The starting design is a 123-residue nanobody (VHH) directed at a DUF6634 family protein from Phyllobacteriaceae, possibly a single domain of that protein. Structures and binding effects throughout are evaluated by computer modelling, and none is measured.

Target sequence: GSLPEELAGVEPPILDRWAPAFGNNVFLVGLSTGHPKLIGENRLISTSELMLVSEDQTWARTLSRWYRLGREVSRTELDG

Starting nanobody: QVQLQESGGGLVQAGGSLRLSCAASGRTDSLKDMGWFRQAPGKEREFVTAISLLVGLRNYADSVKGRFTISRDNAKNTAYLQMNSLKPEDTAVYYCAGRDDIDADDTDEYDYWGQGTQVTVSS

In silico complex, binder last:
């Protein structure tokens, strides 16, 4: 889907190698870059509750913020 | 409360290998991430690696990529750090860390810390 208008002119953090995770709610795990409070590249994070994901999985909204989504993690990367 | 206990440190020649273990006890079902940090004399503590316990996603500092591997045995509530191709620059106290806050994407702080285990790599 298209990028929501409220993101126009704003660069949200990128969440790369992401995956959904299931605890008491559904959230994302991934490697964050450009996060306003988690300084650095490719920082492992668990997001707040996942609210929206675009159909083409290029962006997501959590309770806290928007993320541009990179590549979904492959199973081989998780088998280590 | 979660308690973390490291083991496996020691003296090793450059090019050698060590495997560190971190056993978690207490309310371990609340842990979401585990990781390793290290602190060399006169330097600040630095990130080495972490793993998401729910998903298995791993992250490594650039200085250790390709040489170190983090893993976990969920049944034993234990995380491991396999350290290969060790260099004198890897000499440090290694700390296991854990966190249980998965509903805040504004923090990278770890809640639980072990006492540390010394790794010394001789040339």
């Amino acid at each position: 889907g298209s990028l929501p208008e409220e993101l126009a002119g704003v660069e949200p953090p990128i969440l790369d190698r992401w995956a959904p995770a299931f605890g008491n709610n559904v959230f994302l795990v991934g490697l964050s870059t450009g996060h306003p409070k988690l300084i650095g590249e490719n920082r492992l994070i668990s997001t707040s509750e996942l609210m929206l994901v675009s159909e083409d999985q290029t962006w997501a909204r959590t309770l806290s913020r928007w993320y541009r989504l990179g590549r979904e993690v492959s199973r081989t990367e998780l088998d280590g | 409360q979660v308690q973390l206990q490291e083991s496996g440190g020691g003296l090793v020649q450059a090019g050698g290998s060590l495997r560190l273990s971190c056993a978690a006890s207490g309310r371990t079902d609340s842990l979401k991430d585990m990781g390793w940090f290290r602190q060399a004399p006169g330097k600040e503590r630095e990130f080495v690696t972490a793993i998401s316990l729910l998903v298995g996603l791993r992250n490594y500092a650039d200085s250790v990529k390709g040489r170190f591997t983090i893993s976990r045995d969920n049944a034993k509530n234990t995380a491991y750090l396999q350290m290969n191709s060790l260099k004198p620059e890897d000499t440090a106290v290694y700390y296991c860390a854990g966190r249980d806050d998965i509903d805040a994407d504004d923090t990278d702080e770890y809640d639980y810390w072990g006492q540390g285990t010394q790794v010394t790599v001789s040339s």

Residues are numbered sequentially along each chain, without an antibody numbering scheme. The nanobody lays CDR2 against the target's strands: S52 meets L44, L54 meets F27, V55 meets V29, and L57 nestles among V29, G30, L31, L44 and the loop residue L78. Binder N59 rests on target L31 and hydrogen bonds to the backbone of N42. From CDR1, D33 also leans on L44. In CDR3, R99 hydrogen bonds to the target's L44 backbone, I102 lies against S46, and D105 hydrogen bonds to S64.

The first round pairs N59F in CDR2 with D105S in CDR3, and predicted affinity decreases sharply. The old side chains made hydrogen bonds to target N42 and S64. Phenylalanine is bulkier and cannot replace the first, while the shorter serine may not reach the second. The model cannot place this variant reliably, so there are no new contacts to read and neither mutation can be singled out.

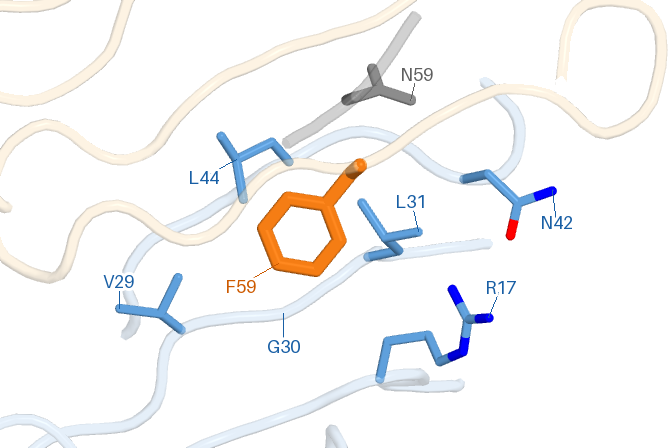
N59F with target R17, V29, G30, L31, N42 and L44, showing the old side chain in gray, the new one in orange and the target's residues in blue. Throughout, dashed lines are the polar contacts of just the one model drawn; the description keeps to bonds found in a majority of the models.

Combining I51V in CDR2 with I102P in CDR3 leaves the modelled interaction about as strong as before. Binder position 51 only grazes target L44 with either side chain, and proline at 102 keeps just a light touch on S46, where isoleucine packed. That packing seems to contribute little. The starting design remains the current lead.

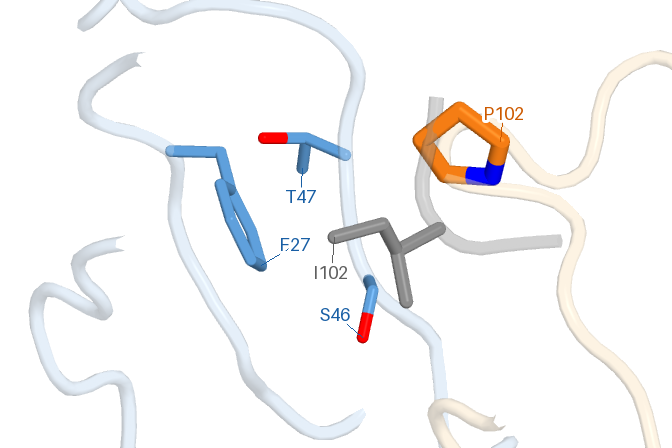
I102P with target F27, S46 and T47.

With D33G in CDR1 and D106N in CDR3, the design comes out behind in the prediction. Glycine gives up the aspartate's contact with target L44, and binder R99 loses its hydrogen bond to the same residue's backbone. Position 106 stays peripheral, brushing target K37 instead of L38. Lost support around L44 is a plausible cause, although removing the charge at 106 could also matter.

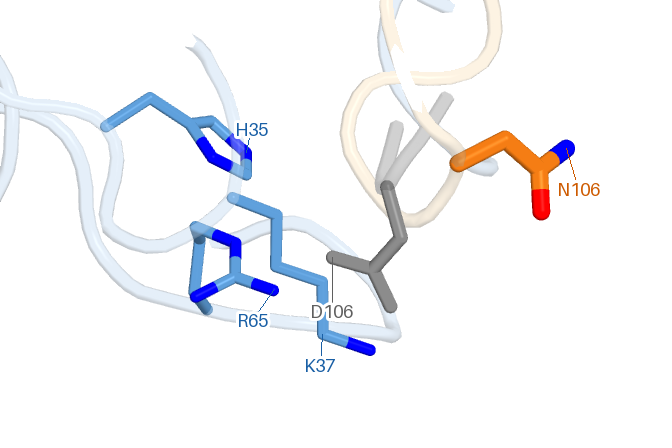
D106N with target H35, K37 and R65.

G56F, in CDR2, is computed to be unfavorable. Both glycine and phenylalanine merely skim target L78, so the ring finds no new packing. The contacts do not explain the loss, but the loop may need a backbone shape that glycine adopts more easily than other residues.

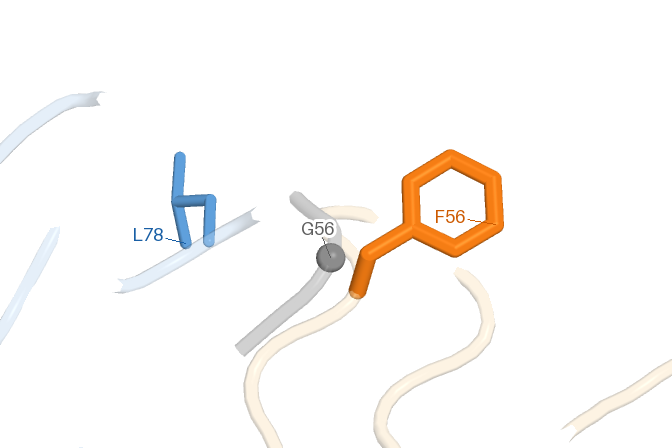
G56F with target L78.

For L54I, also in CDR2, predicted affinity increases. Isoleucine sits on target F27 just as leucine did, keeping a hydrophobic side chain against the aromatic ring. The new contacts appear in CDR3, where binder D105 packs against and hydrogen bonds to target S48, and its backbone hydrogen bonds to R65. Branching closer to the backbone may seat the nanobody a little differently. This variant becomes the current lead.

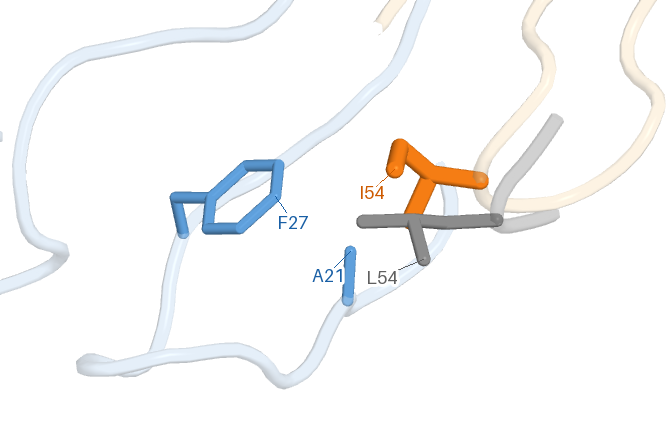
L54I with target A21 and F27.

The next round tries L57Y in CDR2, and the modelled interaction gets much weaker. Tyrosine keeps target V29, L31 and L78 and reaches R17 and V73, but leaves G30 and L44. Binder D33 and S52 also come away from L44, and D105 leaves T47 while gaining a salt bridge to R65. The long ring seems a poor match for the space leucine fills, loosening the surrounding packing.

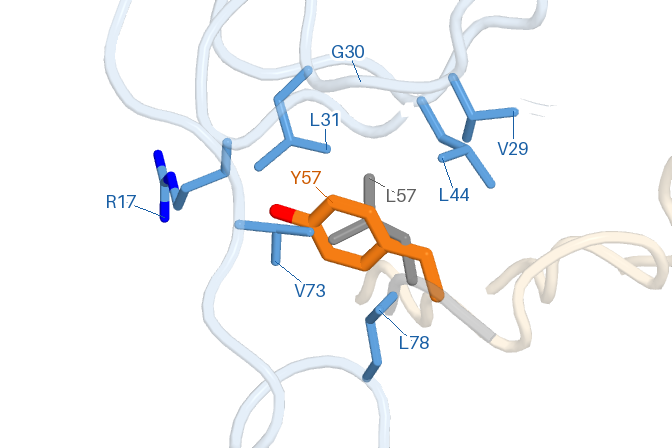
L57Y with target R17, V29, G30, L31, L44, V73 and L78.

R58P in CDR2 together with D111Y in CDR3 comes out ahead in the prediction. Arginine at 58 loosely brushed target L31 and the stretch from E77 to G80, whereas proline brushes only L31 and E77. Position 111 has no lasting contact before or after. Around them, target D79 joins the interface, packing against binder I51 and hydrogen bonding to the backbones of G56 and framework R72, while binder D105 lets go of T47 and S48. Proline may stiffen CDR2 or clear room for the target's tail, but the two mutations are not tested apart. Both join the current lead.

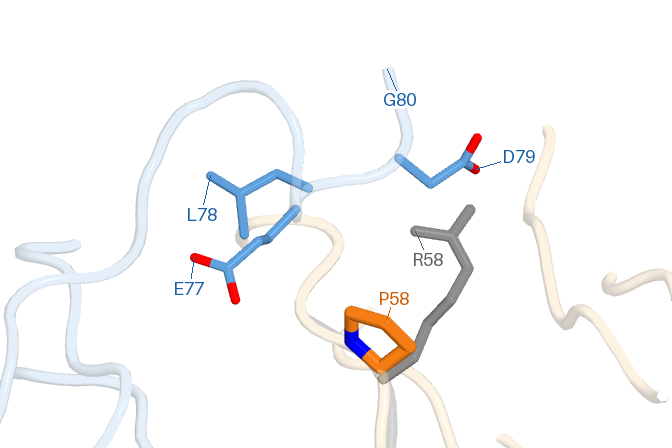
R58P with target E77, L78, D79 and G80.

I102L in CDR3 makes little difference to predicted affinity. In the current lead the isoleucine lies against target I45, while leucine only glances off S46 and T47, and binder D103 picks up a hydrogen bond to target S64. The loop appears able to trade one minor contact for another, and the mutation is not kept.

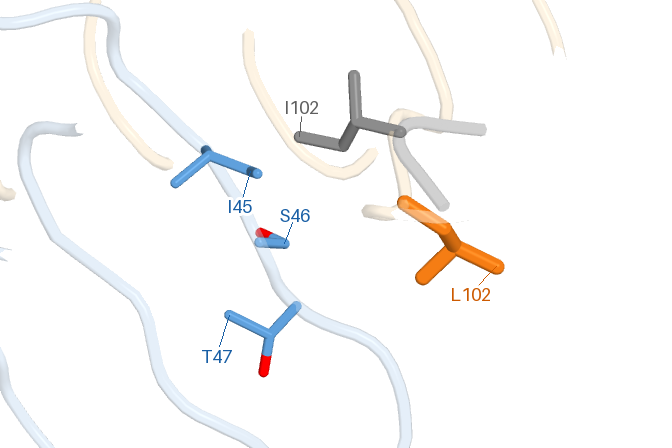
I102L with target I45, S46 and T47.

The pairing of K32L in CDR1 and L57V in CDR2 is computed to be strongly unfavorable. Position 32 has only a faint contact with target S46 either way. Valine at 57 retains target V29, L31, L44 and L78 and adds V73, but loses R17 and G30, which leucine reaches in the current lead. Taken with the tyrosine result, this suggests a site that is particular about shape, though K32L may share the blame.

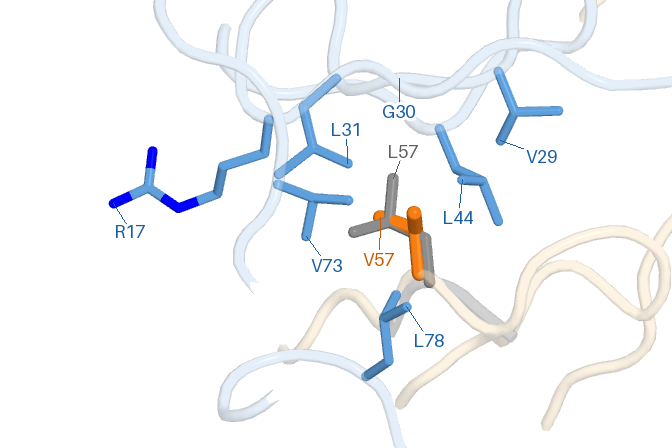
L57V with target R17, V29, G30, L31, L44, V73 and L78.

When G56H and N59V enter CDR2 together, predicted affinity decreases steeply. Histidine loses glycine's backbone hydrogen bond to target D79 and just skims L78. Binder I51 and R72 lose their holds on D79 too, and L57 comes off V29. Valine at 59 packs against target L31 and L44 but cannot make asparagine's bond to N42. The release of D79 points toward position 56, without separating the two effects.

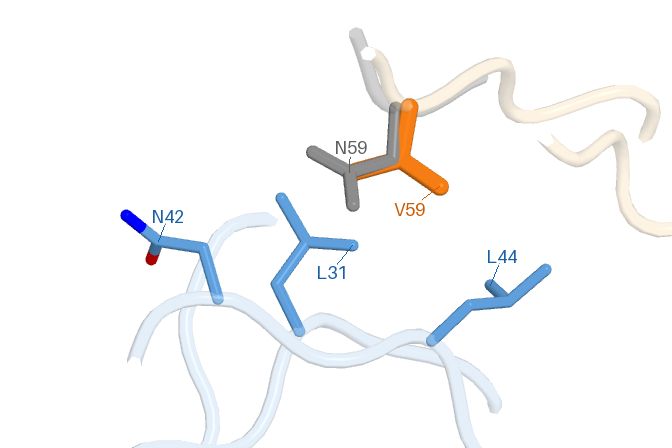
N59V with target L31, N42 and L44.

T107P in CDR3 comes out level in the prediction. Threonine grazed target K37 and L38, and proline settles more closely against H35 and L38. The added packing at this edge brings no computed benefit, so the current lead stands.

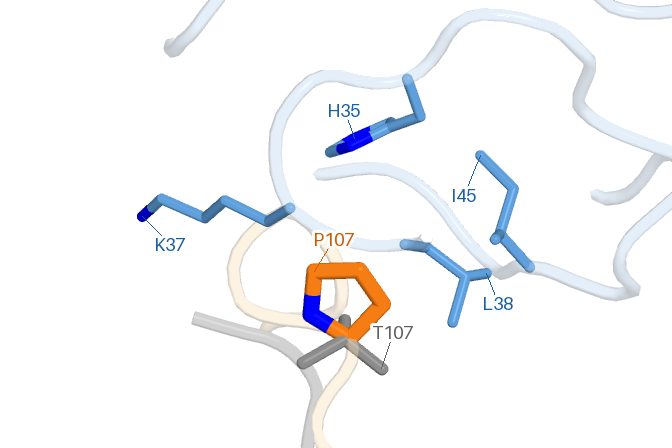
T107P with target H35, K37, L38 and I45.

A104N, also in CDR3, is computed to be neutral. Alanine had a marginal contact with target R65, and asparagine has no consistent partner, as might be expected of a position facing solvent. Binder S52 slips off target L44 without evident cost. The mutation is left out.

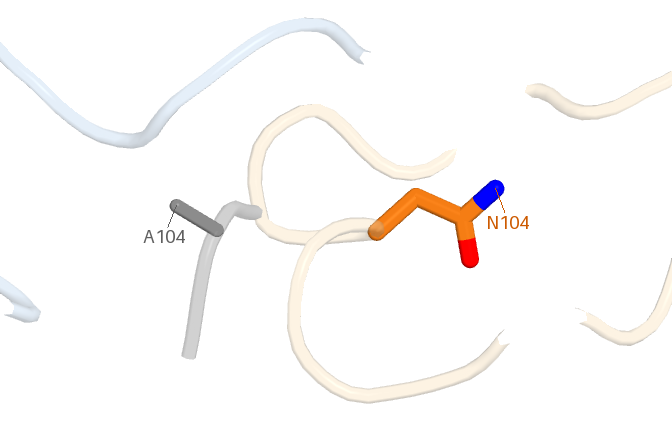
A104N, with the old binder laid onto the new pose and no target residue close enough to be drawn.

With S52T in CDR2, predicted affinity holds about steady. The extra methyl group adds target V29 to the existing L44 contact, and the pose shifts. Binder I54 gains A21, V55 gains L78 and N59 gains L44, while D33 leaves L44 and L57 leaves L31. Binder R99 also moves away from the like-charged target R43. The gains and losses apparently cancel, and serine stays.

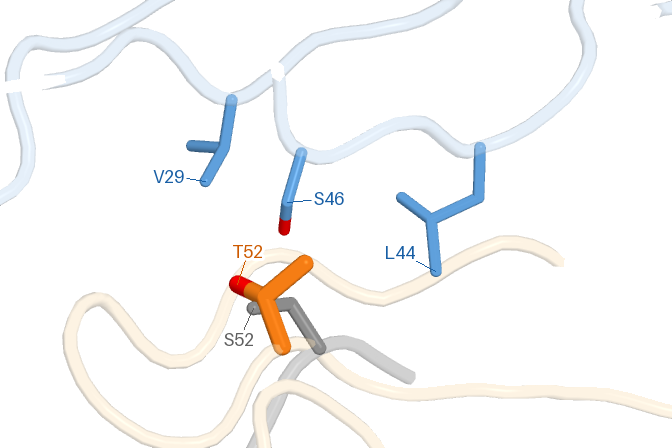
S52T with target V29, L44 and S46.

The following round makes N59A in CDR2, and the modelled interaction gets stronger. Alanine gives up the contact with target L31 and the hydrogen bond to N42, and rests against L44 instead. Binder D106 gains a salt bridge with target R65, and R99 no longer sits near the positive R43. A small side chain may let the surfaces settle into a better arrangement. That reading fits the earlier phenylalanine and valine variants, though each carried a second mutation. N59A enters the current lead.

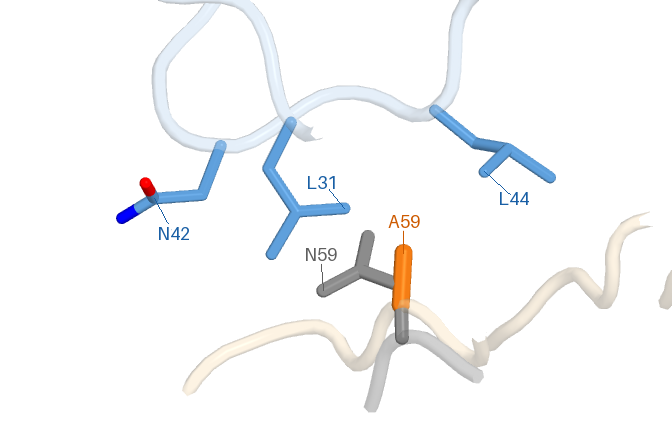
N59A with target L31, N42 and L44.

I102M in CDR3 leaves predicted affinity essentially unchanged. Neither isoleucine nor the more flexible methionine holds a contact with the target in this background. As with proline and leucine, the position appears tolerant, and the current lead is retained.

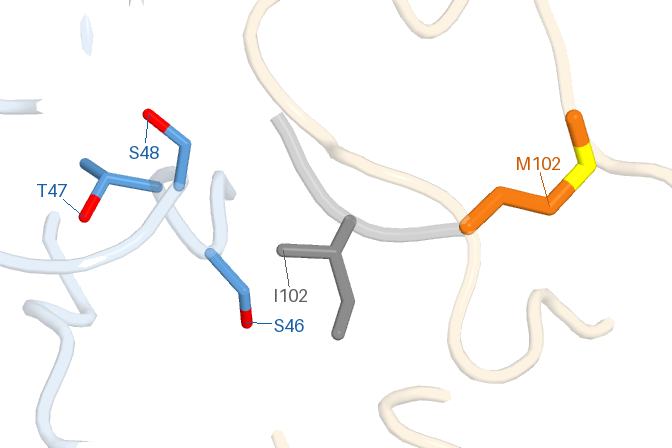
I102M with target S46, T47 and S48.

V55I in CDR2 comes out neither ahead nor behind in the prediction. Valine lies on target A21 and V29, while isoleucine keeps V29 and exchanges A21 for L78. Binder K32 also gains packing against target S46. There seems to be room for one more carbon but no reward for it, so valine stays.

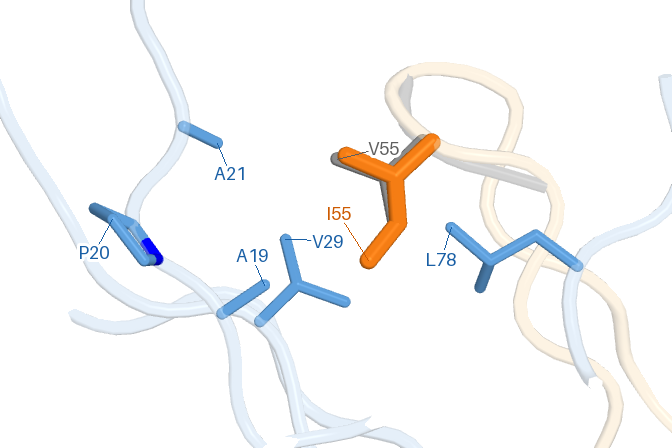
V55I with target A19, P20, A21, V29 and L78.

At the same position, V55W is computed to be highly unfavorable. Tryptophan keeps target A21 and V29, spreads over A19, P20 and L78, and hydrogen bonds to the P20 backbone. Meanwhile binder L57 loses its packing on V29. The large ring probably makes its own contacts at the expense of its neighbor's fit, a reminder that touching more of the target need not improve a design.

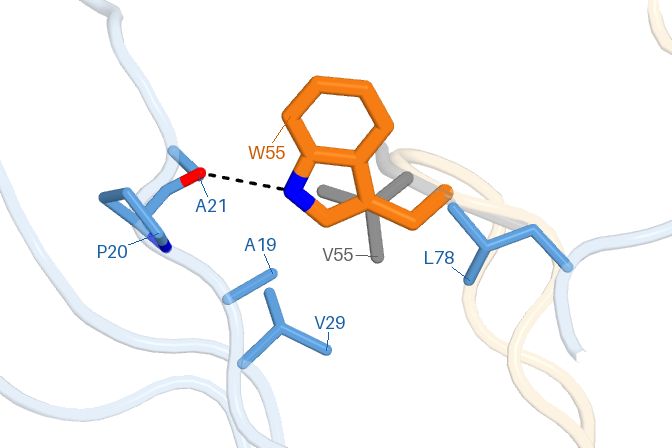
V55W with target A19, P20, A21, V29 and L78.

With G56D in CDR2, the modelled interaction gets weaker. The backbone hydrogen bond to target D79 disappears, and aspartate makes only slight contact with L78. Binder I51 and R72 lose their packing and backbone bond with D79, and V55 leaves A21. Charge repulsion from D79 could contribute, but the phenylalanine and histidine variants also fall behind, so the likelier common cause is that the loop needs glycine's small size or backbone freedom.

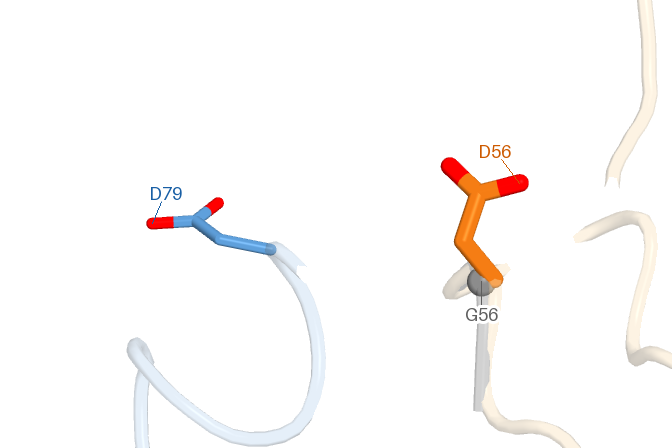
G56D with target D79.

The best design overall carries L54I, R58P, N59A and D111Y. It comes out far ahead of the start in the prediction, and its interface is modelled with confidence.

Final nanobody: QVQLQESGGGLVQAGGSLRLSCAASGRTDSLKDMGWFRQAPGKEREFVTAISLIVGLPAYADSVKGRFTISRDNAKNTAYLQMNSLKPEDTAVYYCAGRDDIDADDTDEYYYWGQGTQVTVSS

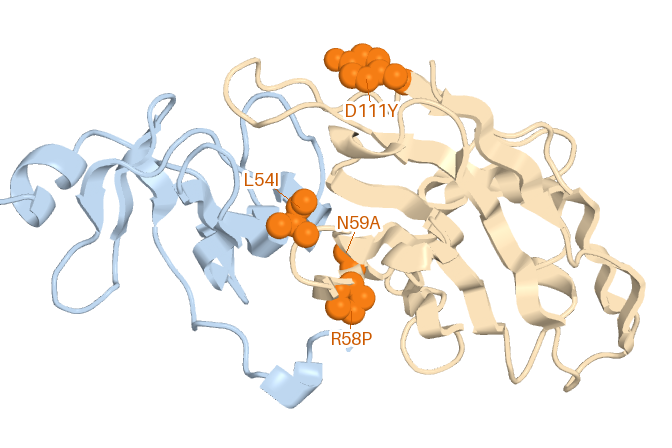
The whole final complex, with the target in pale blue, the binder in pale orange and the side chains that differ from the start as orange spheres.

For this target, the predictions favor compact aliphatic side chains from CDR2 on the hydrophobic face of the strands. Binder position 57 does best as leucine, spanning target V29, G30, L31, L44 and L78. Isoleucine is preferred to leucine at 54 against F27, valine or isoleucine suits 55 over V29, and alanine suits 59 beside L44. Serine or threonine fits at 52, and D33 and R99 are worth keeping around L44. Glycine is favored at 56, where its backbone holds target D79 along with binder I51 and R72, the arginine adding a salt bridge. That arrangement appears with P58 and Y111, which are supported only as a pair.

CDR3 supplies the rim, with binder D103 on target S48, D108 on L38 and the acidic D106 paired with R65, while the substitutions tried at 102, 104 and 107 change little. The predictions argue against large aromatic side chains at 55, 56 and 57 and against any of the tested replacements for glycine at 56. With less certainty, since these were tried only in pairs, they also discourage shortening L57, stripping the side chain from D33, or placing phenylalanine or valine at 59.